The starting design is a 125-residue nanobody that sits with its CDR2 and CDR3 loops against strands and adjoining loops of its target, a LytTR family transcriptional regulator DNA-binding domain-containing protein from Faecalicoccus pleomorphus. All structures and outcomes here are computed predictions, untested by experiment.

Target sequence: MRLYGHLRRYKKIVKKTYIIYYKDVYYVEFYDRHTYLYLKHKKYRTTYSLSYWKECLSFYDFGQSYKAFLVSYRHIADLTHDKKDILLTNGVSIPLSKKYKASFMKGYLHYLQCSQ

Starting nanobody: QVQLQESGGGLVQAGGSLRLSCAASGRTSSIYAMGWFRQAPGKEREFVATINWRVGVTYYTDSVKGRFTISRDNAKNTVYLQMNSLKPDDTAVYYCAAITRALPPTDDEEDYGYWGQGTQVTVSS

A model of the two together, with the target as the first chain:
């Protein structure tokens, strides 16, 4: 599955046979030399880098929690383990490193103020 | 690494119930999720249900929703599949499978790194 052929459409992340909306993305991960988009129950491999997705998703309520992770604020259920982990609504737990914690928390608190 | 052993399969009449168990052994601390797949004769293996180990989030294929319930007992390293209102179409070999990496509750069998040998479930009409 490849997404890069359709990623130029504003507010849509697509490969030729699939349409992915930014609101449905739970997190982006660089793992084992590839970048993946994770939805509630599915994953998609993309040819675009984590840095590309960081720029592409910059206005869609994502934050970097770790060098290899971009996390959707929309899908956060809780901050656990004394704010060292991010629990998503689908049960995935993602690390929040010391390096990224301040900027992540600033963006997340801003998101919470603006959404409710 | 991780070894999985299913039990509880058997023959049951349509409308009946059956409970499958899958015990994990080995490096069980590496388990992030466990699930069930099934394969009917002449068909491809299909996803049934999965449960996240830490928080217990579940996901089911549509054809079993409301009839099947997946649960876990972390102390026993065991996952269960309670199958109610069984239909002849549920006849299959049922496989337990495990994910040893943090992933969403997934229906993609390629994400499951460890598999049991299967247990037969036969539903007579």
């Amino acid at each position: 599955m490849r997404l890069y052929g359709h990623l130029r459409r504003y507010k849509k992340i697509v490969k030729k046979t699939y349409i992915i909306y930014y609101k449905d993305v739970y997190y982006v991960e660089f793992y084992d030399r590839h970048t993946y988009l994770y939805l509630k129950h599915k994953k998609y491999r993309t040819t675009y880098s984590l840095s590309y997705w960081k720029e592409c998703l910059s206005f869609y309520d994502f934050g970097q929690s770790y060098k290899a992770f971009l996390v959707s604020y929309r899908h956060i259920a809780d901050l656990t383990h004394d704010k060292k982990d991010i629990l998503l609504t689908n049960g995935v737990s993602i690390p929040l490193s010391k390096k990224y914690k301040a900027s992540f928390m600033k963006g997340y608190l801003h998101y919470l103020q603006c959404s409710q | 690494q991780v070894q999985l052993q299913e039990s509880g399969g058997g023959l049951v009449q349509a409308g009946g119930s059956l409970r499958l168990s899958c015990a994990a052994s080995g490096r069980t601390s590496s388990i992030y999720a466990m699930g069930w797949f099934r394969q009917a004769p002449g068909k491809e293996r299909e996803f049934v249900a999965t449960i996240n180990w830490r928080v217990g989030v579940t996901y089911y294929t549509d054809s079993v929703k409301g009839r099947f319930t997946i649960s876990r007992d972390n102390a026993k390293n065991t996952v269960y599949l309670q199958m109610n209102s069984l239909k002849p179409d549920d006849t299959a070999v049922y496989y337990c499978a495990a994910i040893t990496r943090a992933l969403p509750p997934t229906d993609d069998e390629e994400d499951y790194g460890y598999w049991g040998q299967g247990t037969q479930v036969t539903v007579s009409s």

Numbering runs sequentially along each chain, without an antibody scheme. In CDR2, Asn52, Arg54, Val55 and Val57 gather around target Gly91 and its neighbours, while Tyr59 meets target His41. CDR3 lays Leu103, Pro104 and Pro105 across target Tyr38 and His41. Binder Arg101, Asp107 and Asp111 form salt bridges with target Glu29, Lys42 and Lys43, respectively.

Each variant is made from the incumbent, the best design so far, and judged against it.

## Serine at 106

With serine in place of Thr106 in CDR3, the modelled interface deteriorates sharply. Threonine only grazes target His41, yet without its methyl group the nanobody cannot be placed reliably. So light a contact does not explain the loss; the branched side chain may help shape the loop.

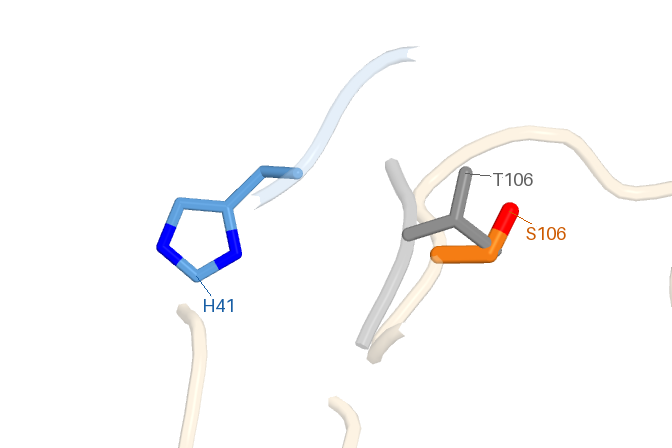
Serine (orange) in place of binder Thr106 (gray), with target His41 (blue). Each close-up shows one of several predicted models, with close polar atoms joined by dashes; the text follows the consensus of the predictions, so the two can differ.

## Isoleucine at 57

Isoleucine in place of Val57 in CDR2 makes the modelled interface deteriorate severely. Valine rests against target Asn90 and Gly91, whereas the variant has no dependable docking position. The extra carbon may be too much for a close fit.

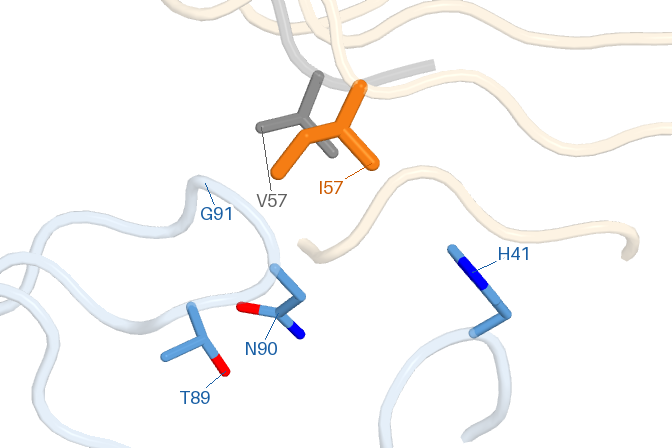
Isoleucine in place of Val57, with target His41, Thr89, Asn90 and Gly91.

## Proline at 101

The modelled interface deteriorates greatly with proline in place of Arg101 in CDR3. Arginine pairs with target Glu29 and lies against target Tyr31. Proline has neither the charge nor the reach and also restricts the backbone, any of which could explain the variant's uncertain placement.

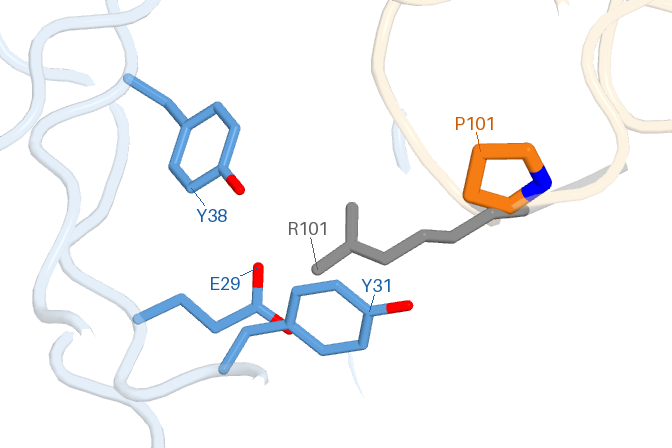
Proline in place of Arg101, overlaid on the incumbent's pose, with target Glu29, Tyr31 and Tyr38.

## Serine at 113

With serine in place of Gly113 in CDR3, the modelled interface improves. Neither residue keeps in contact with the target, and the one new feature, binder Arg101 approaching the likewise positive target Lys43, offers no explanation. Serine may steady the loop by allowing fewer backbone shapes. This variant becomes the incumbent.

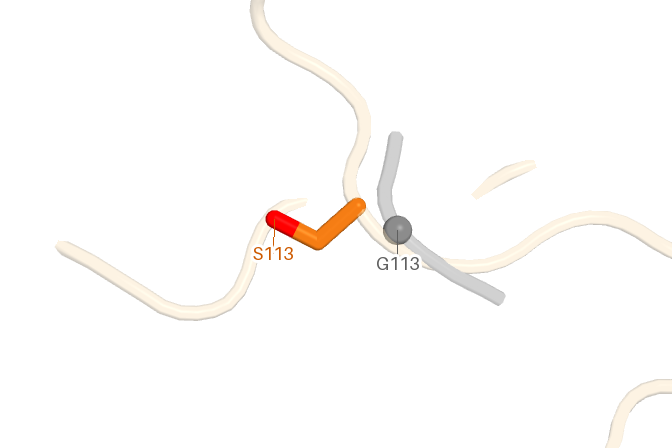
Serine in place of Gly113, with no target residue near enough to draw.

## Asparagine at 59

Asparagine goes in place of Tyr59 in CDR2, and the modelled interface deteriorates. Both side chains touch target His41, but hydrogen bonds disappear between binder Arg54 and target Thr80, and between the binder's Pro105 backbone and target His41. The broad aromatic ring perhaps holds this region in better alignment.

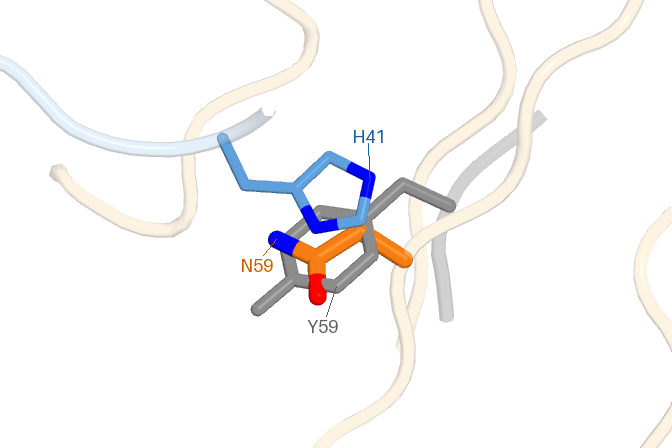
Asparagine in place of Tyr59, with target His41.

## Isoleucine at 52

The modelled interface improves with isoleucine in place of Asn52 in CDR2. Isoleucine stays against target Gly91 but gives up asparagine's hydrogen bond to that backbone. Binder Tyr32 now bonds to the backbone of target Gly91 and Ser93, and binder Val57 settles back against Gly91, although binder Arg54 loses its bond to target Thr80. The rearrangement seems to repay the lost bonds, and Ile52 is carried forward with Ser113.

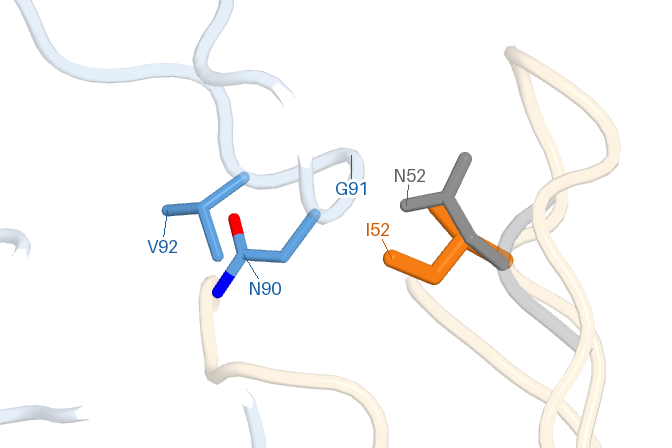
Isoleucine in place of Asn52, with target Asn90, Gly91 and Val92.

## Arginine at 103

Arginine in place of Leu103 in CDR3 brings a large deterioration in the modelled interface. Leucine lies against the ring of target Tyr38, while the variant finds no convincing position. A long, charged side chain probably suits this nonpolar contact poorly.

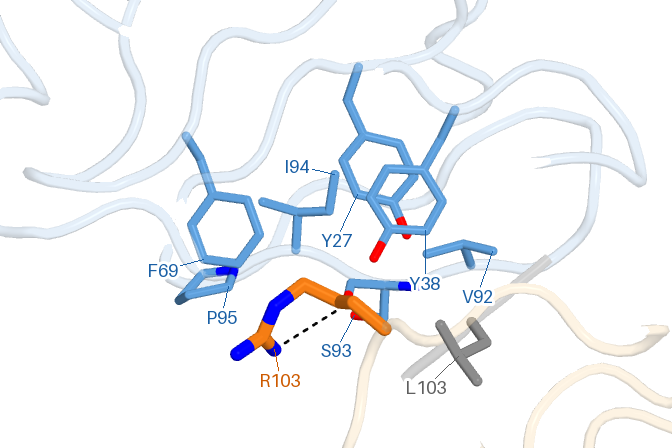
Arginine in place of Leu103, with target residues including Tyr27, Tyr38, Phe69 and Ile94.

## Histidine at 105

With histidine in place of Pro105 in CDR3, the modelled interface deteriorates badly. Proline nestles against target His41 and Asn90, and its backbone hydrogen-bonds to that histidine. The variant's placement is unresolved, plausibly because proline's compact, rigid ring sets up these contacts.

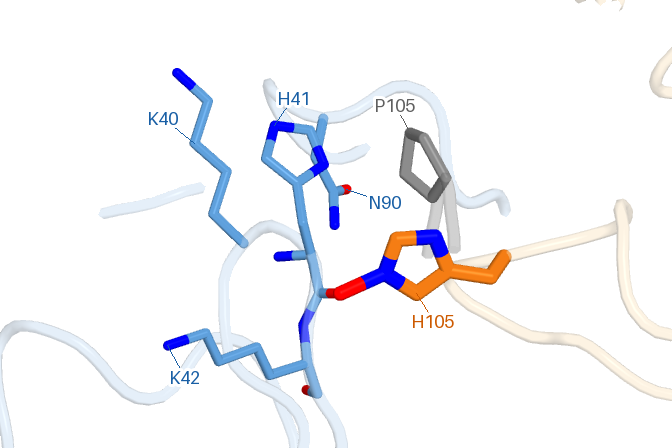
Histidine in place of Pro105, with target Lys40, His41, Lys42 and Asn90.

## Threonine at 104

The modelled interface deteriorates steeply with threonine in place of Pro104 in CDR3. In the incumbent, proline fits among target Tyr27, Tyr38, His41 and Val92; with threonine, no reliable complex emerges. Proline rings sit well against aromatic faces, and a polar replacement may spoil both that fit and the loop's shape.

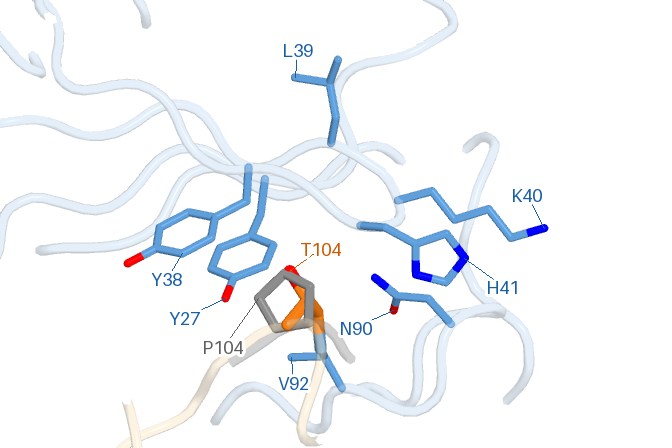
Threonine in place of Pro104, with target residues including Tyr27, Tyr38, His41 and Val92.

## Tyrosine at 107

Tyrosine in place of Asp107 in CDR3 makes the modelled interface deteriorate sharply. The aspartate, initially paired with target Lys42, forms a salt bridge with target Arg9 in the incumbent. The variant docks uncertainly, perhaps because a bulky neutral ring cannot complement these positive charges.

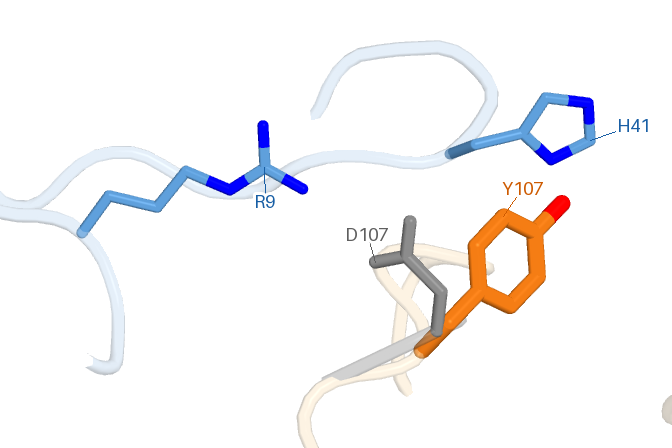
Tyrosine in place of Asp107, overlaid on the incumbent's pose, with target Arg9 and His41.

## Serine at 104

With serine in place of Pro104 in CDR3, the modelled interface deteriorates severely. Proline's fit among target Tyr27, Tyr38, His41 and Val92 gives way to an ill-defined complex. Since small serine fares like branched threonine, the missing ring is a likelier cause than crowding.

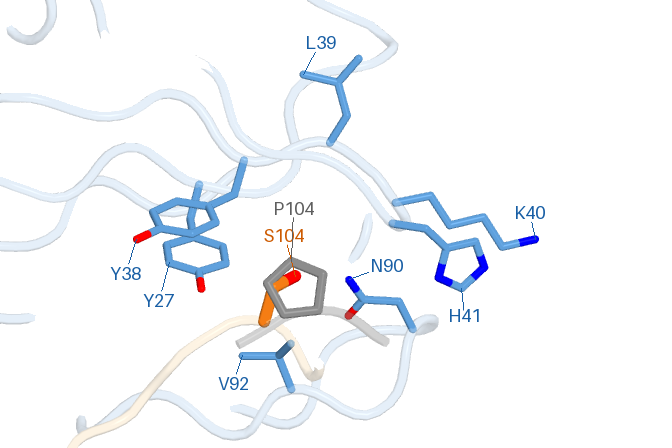
Serine in place of Pro104, with target residues including Tyr27, Tyr38, His41 and Val92.

## Leucine at 101

Leucine goes in place of Arg101 in CDR3, and the modelled interface deteriorates greatly. Leucine could in principle touch target Tyr31, but it cannot pair with target Glu29, and no trustworthy placement results. Taken with the proline mutation, this points to arginine's charge and reach as what matters.

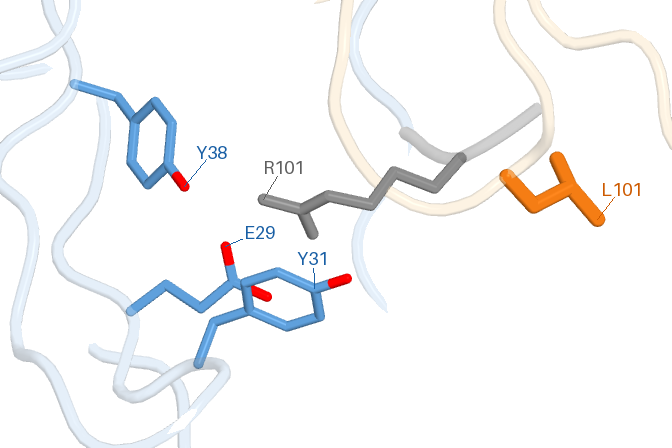
Leucine in place of Arg101, overlaid on the incumbent's pose, with target Glu29, Tyr31 and Tyr38.

## Lysine at 111

Lysine in place of Asp111 in CDR3 causes a major deterioration in the modelled interface. Aspartate forms a salt bridge with target Lys43. Reversing its charge would turn attraction into repulsion, a likely reason the variant has no settled position.

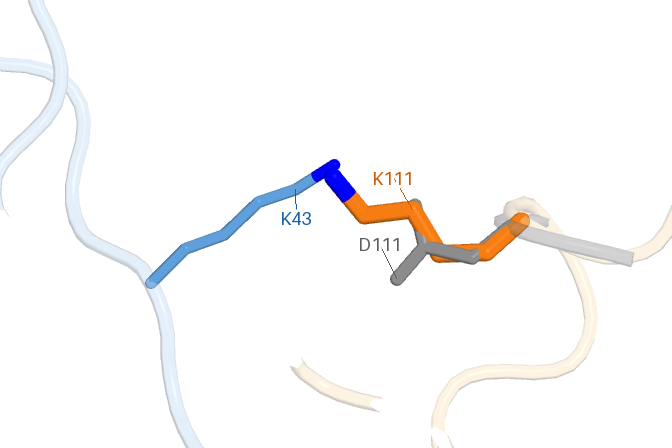
Lysine in place of Asp111, overlaid on the incumbent's pose, with target Lys43.

## Asparagine at 32

With asparagine in place of Tyr32 in CDR1, the modelled interface deteriorates badly. Tyrosine hydrogen-bonds to the backbone of target Gly91 and Ser93. Asparagine can make such bonds too but is probably too short to reach, and the docking becomes doubtful.

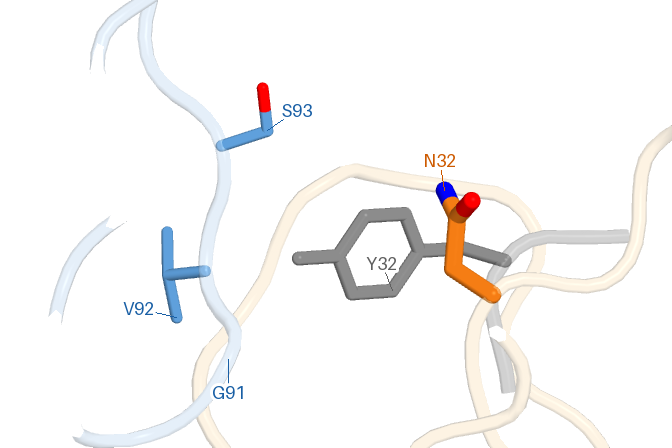
Asparagine in place of Tyr32, with target Gly91, Val92 and Ser93.

## Methionine at 102

Methionine goes in place of Ala102 in CDR3, and the modelled interface improves. Alanine merely brushes target Tyr27, Val92 and Ser93, whereas methionine presses against target Tyr27, Phe69, Val92 and Ile94. Its flexible, nonpolar chain appears to fill hydrophobic space, outweighing the loss of binder Tyr32's bond to target Gly91. Met102 joins Ile52 and Ser113 in the incumbent.

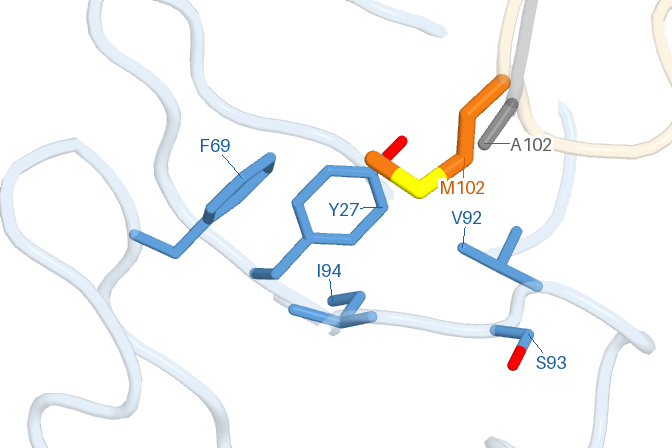
Methionine in place of Ala102, with target Tyr27, Phe69, Val92, Ser93 and Ile94.

## Leucine at 111

Leucine in place of Asp111 in CDR3 makes the modelled interface deteriorate steeply. Leucine cannot keep the salt bridge to target Lys43, and the nanobody's position becomes unclear. Evidently a mutation here can be costly without introducing charge repulsion.

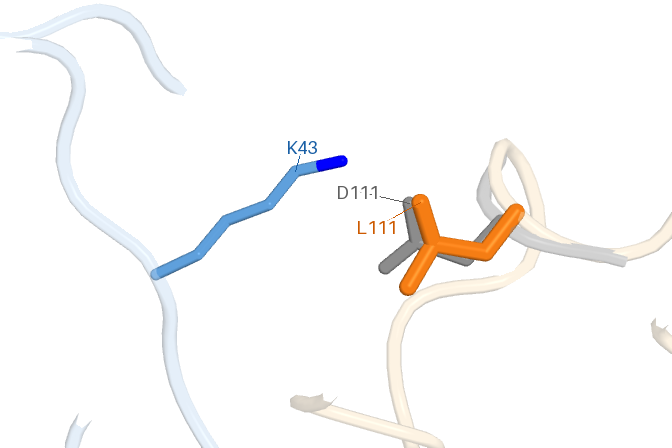
Leucine in place of Asp111, overlaid on the incumbent's pose, with target Lys43.

## Serine at 57

With serine in place of Val57 in CDR2, the modelled interface deteriorates. Serine only skims target Asn90 and Gly91 where valine sits snugly, and binder Ile52 gaining contact with Gly91 does not compensate. Alongside the isoleucine mutation at 57, this suggests a narrow preference for valine's size and shape.

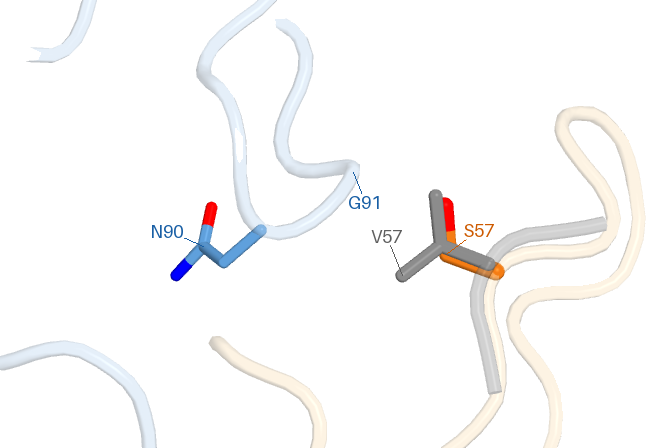
Serine in place of Val57, with target Asn90 and Gly91.

## Asparagine at 111

Asparagine in place of Asp111 in CDR3 brings a large deterioration in the modelled interface. It nearly matches aspartate's shape but offers target Lys43 no negative charge, and the complex is poorly defined. That missing charge, common to the lysine, leucine and asparagine variants, is the simplest explanation.

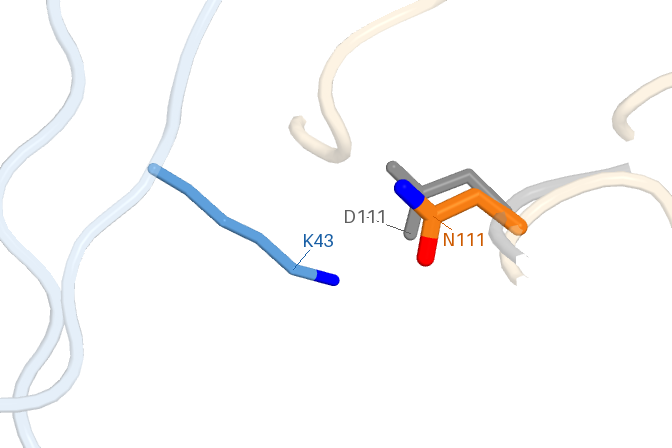
Asparagine in place of Asp111, overlaid on the incumbent's pose, with target Lys43.

## The resulting design

The best design has isoleucine in place of Asn52, methionine in place of Ala102 and serine in place of Gly113. Its modelled interface improves greatly on the start and is predicted with confidence.

Final nanobody: QVQLQESGGGLVQAGGSLRLSCAASGRTSSIYAMGWFRQAPGKEREFVATIIWRVGVTYYTDSVKGRFTISRDNAKNTVYLQMNSLKPDDTAVYYCAAITRMLPPTDDEEDYSYWGQGTQVTVSS

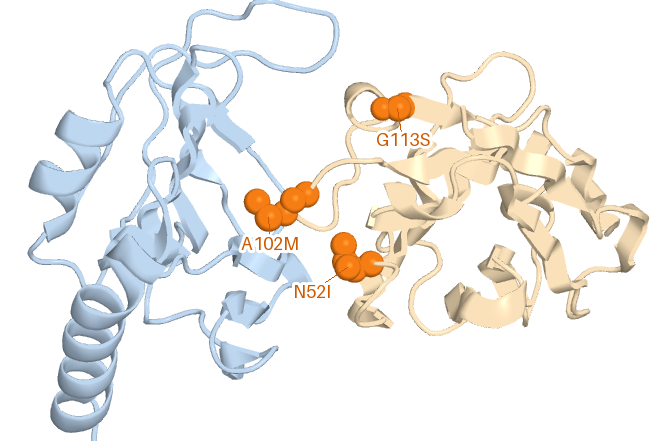
The final complex, with the target pale blue, the binder pale orange and the side chains that differ from the start as orange spheres.

## What this target wants

The predictions favor a CDR3 with a nonpolar centre: Met102 reaching target Tyr27, Phe69, Val92 and Ile94, Leu103 against target Tyr38, and prolines at 104 and 105 beside target His41. Complementary charges flank it, with binder Arg101 facing target Glu29 and binder Asp111 facing target Lys43.

In CDR2, they favor isoleucine over asparagine at 52, valine at 57 against target Asn90 and Gly91, and tyrosine at 59 against target His41. Binder Arg54, Val55 and Glu110 also touch the target in the final design, but their importance is untested. Serine is preferred to glycine at binder position 113, away from the contact surface.

The changes to avoid, as modelled, are removing the flanking charges, replacing the prolines with polar residues, putting arginine at 103 and resizing Val57. Binder Tyr32, Thr106 and Asp107 are also worth keeping: none is among the final design's main contacts, yet the replacement tried at each is predicted to be very costly.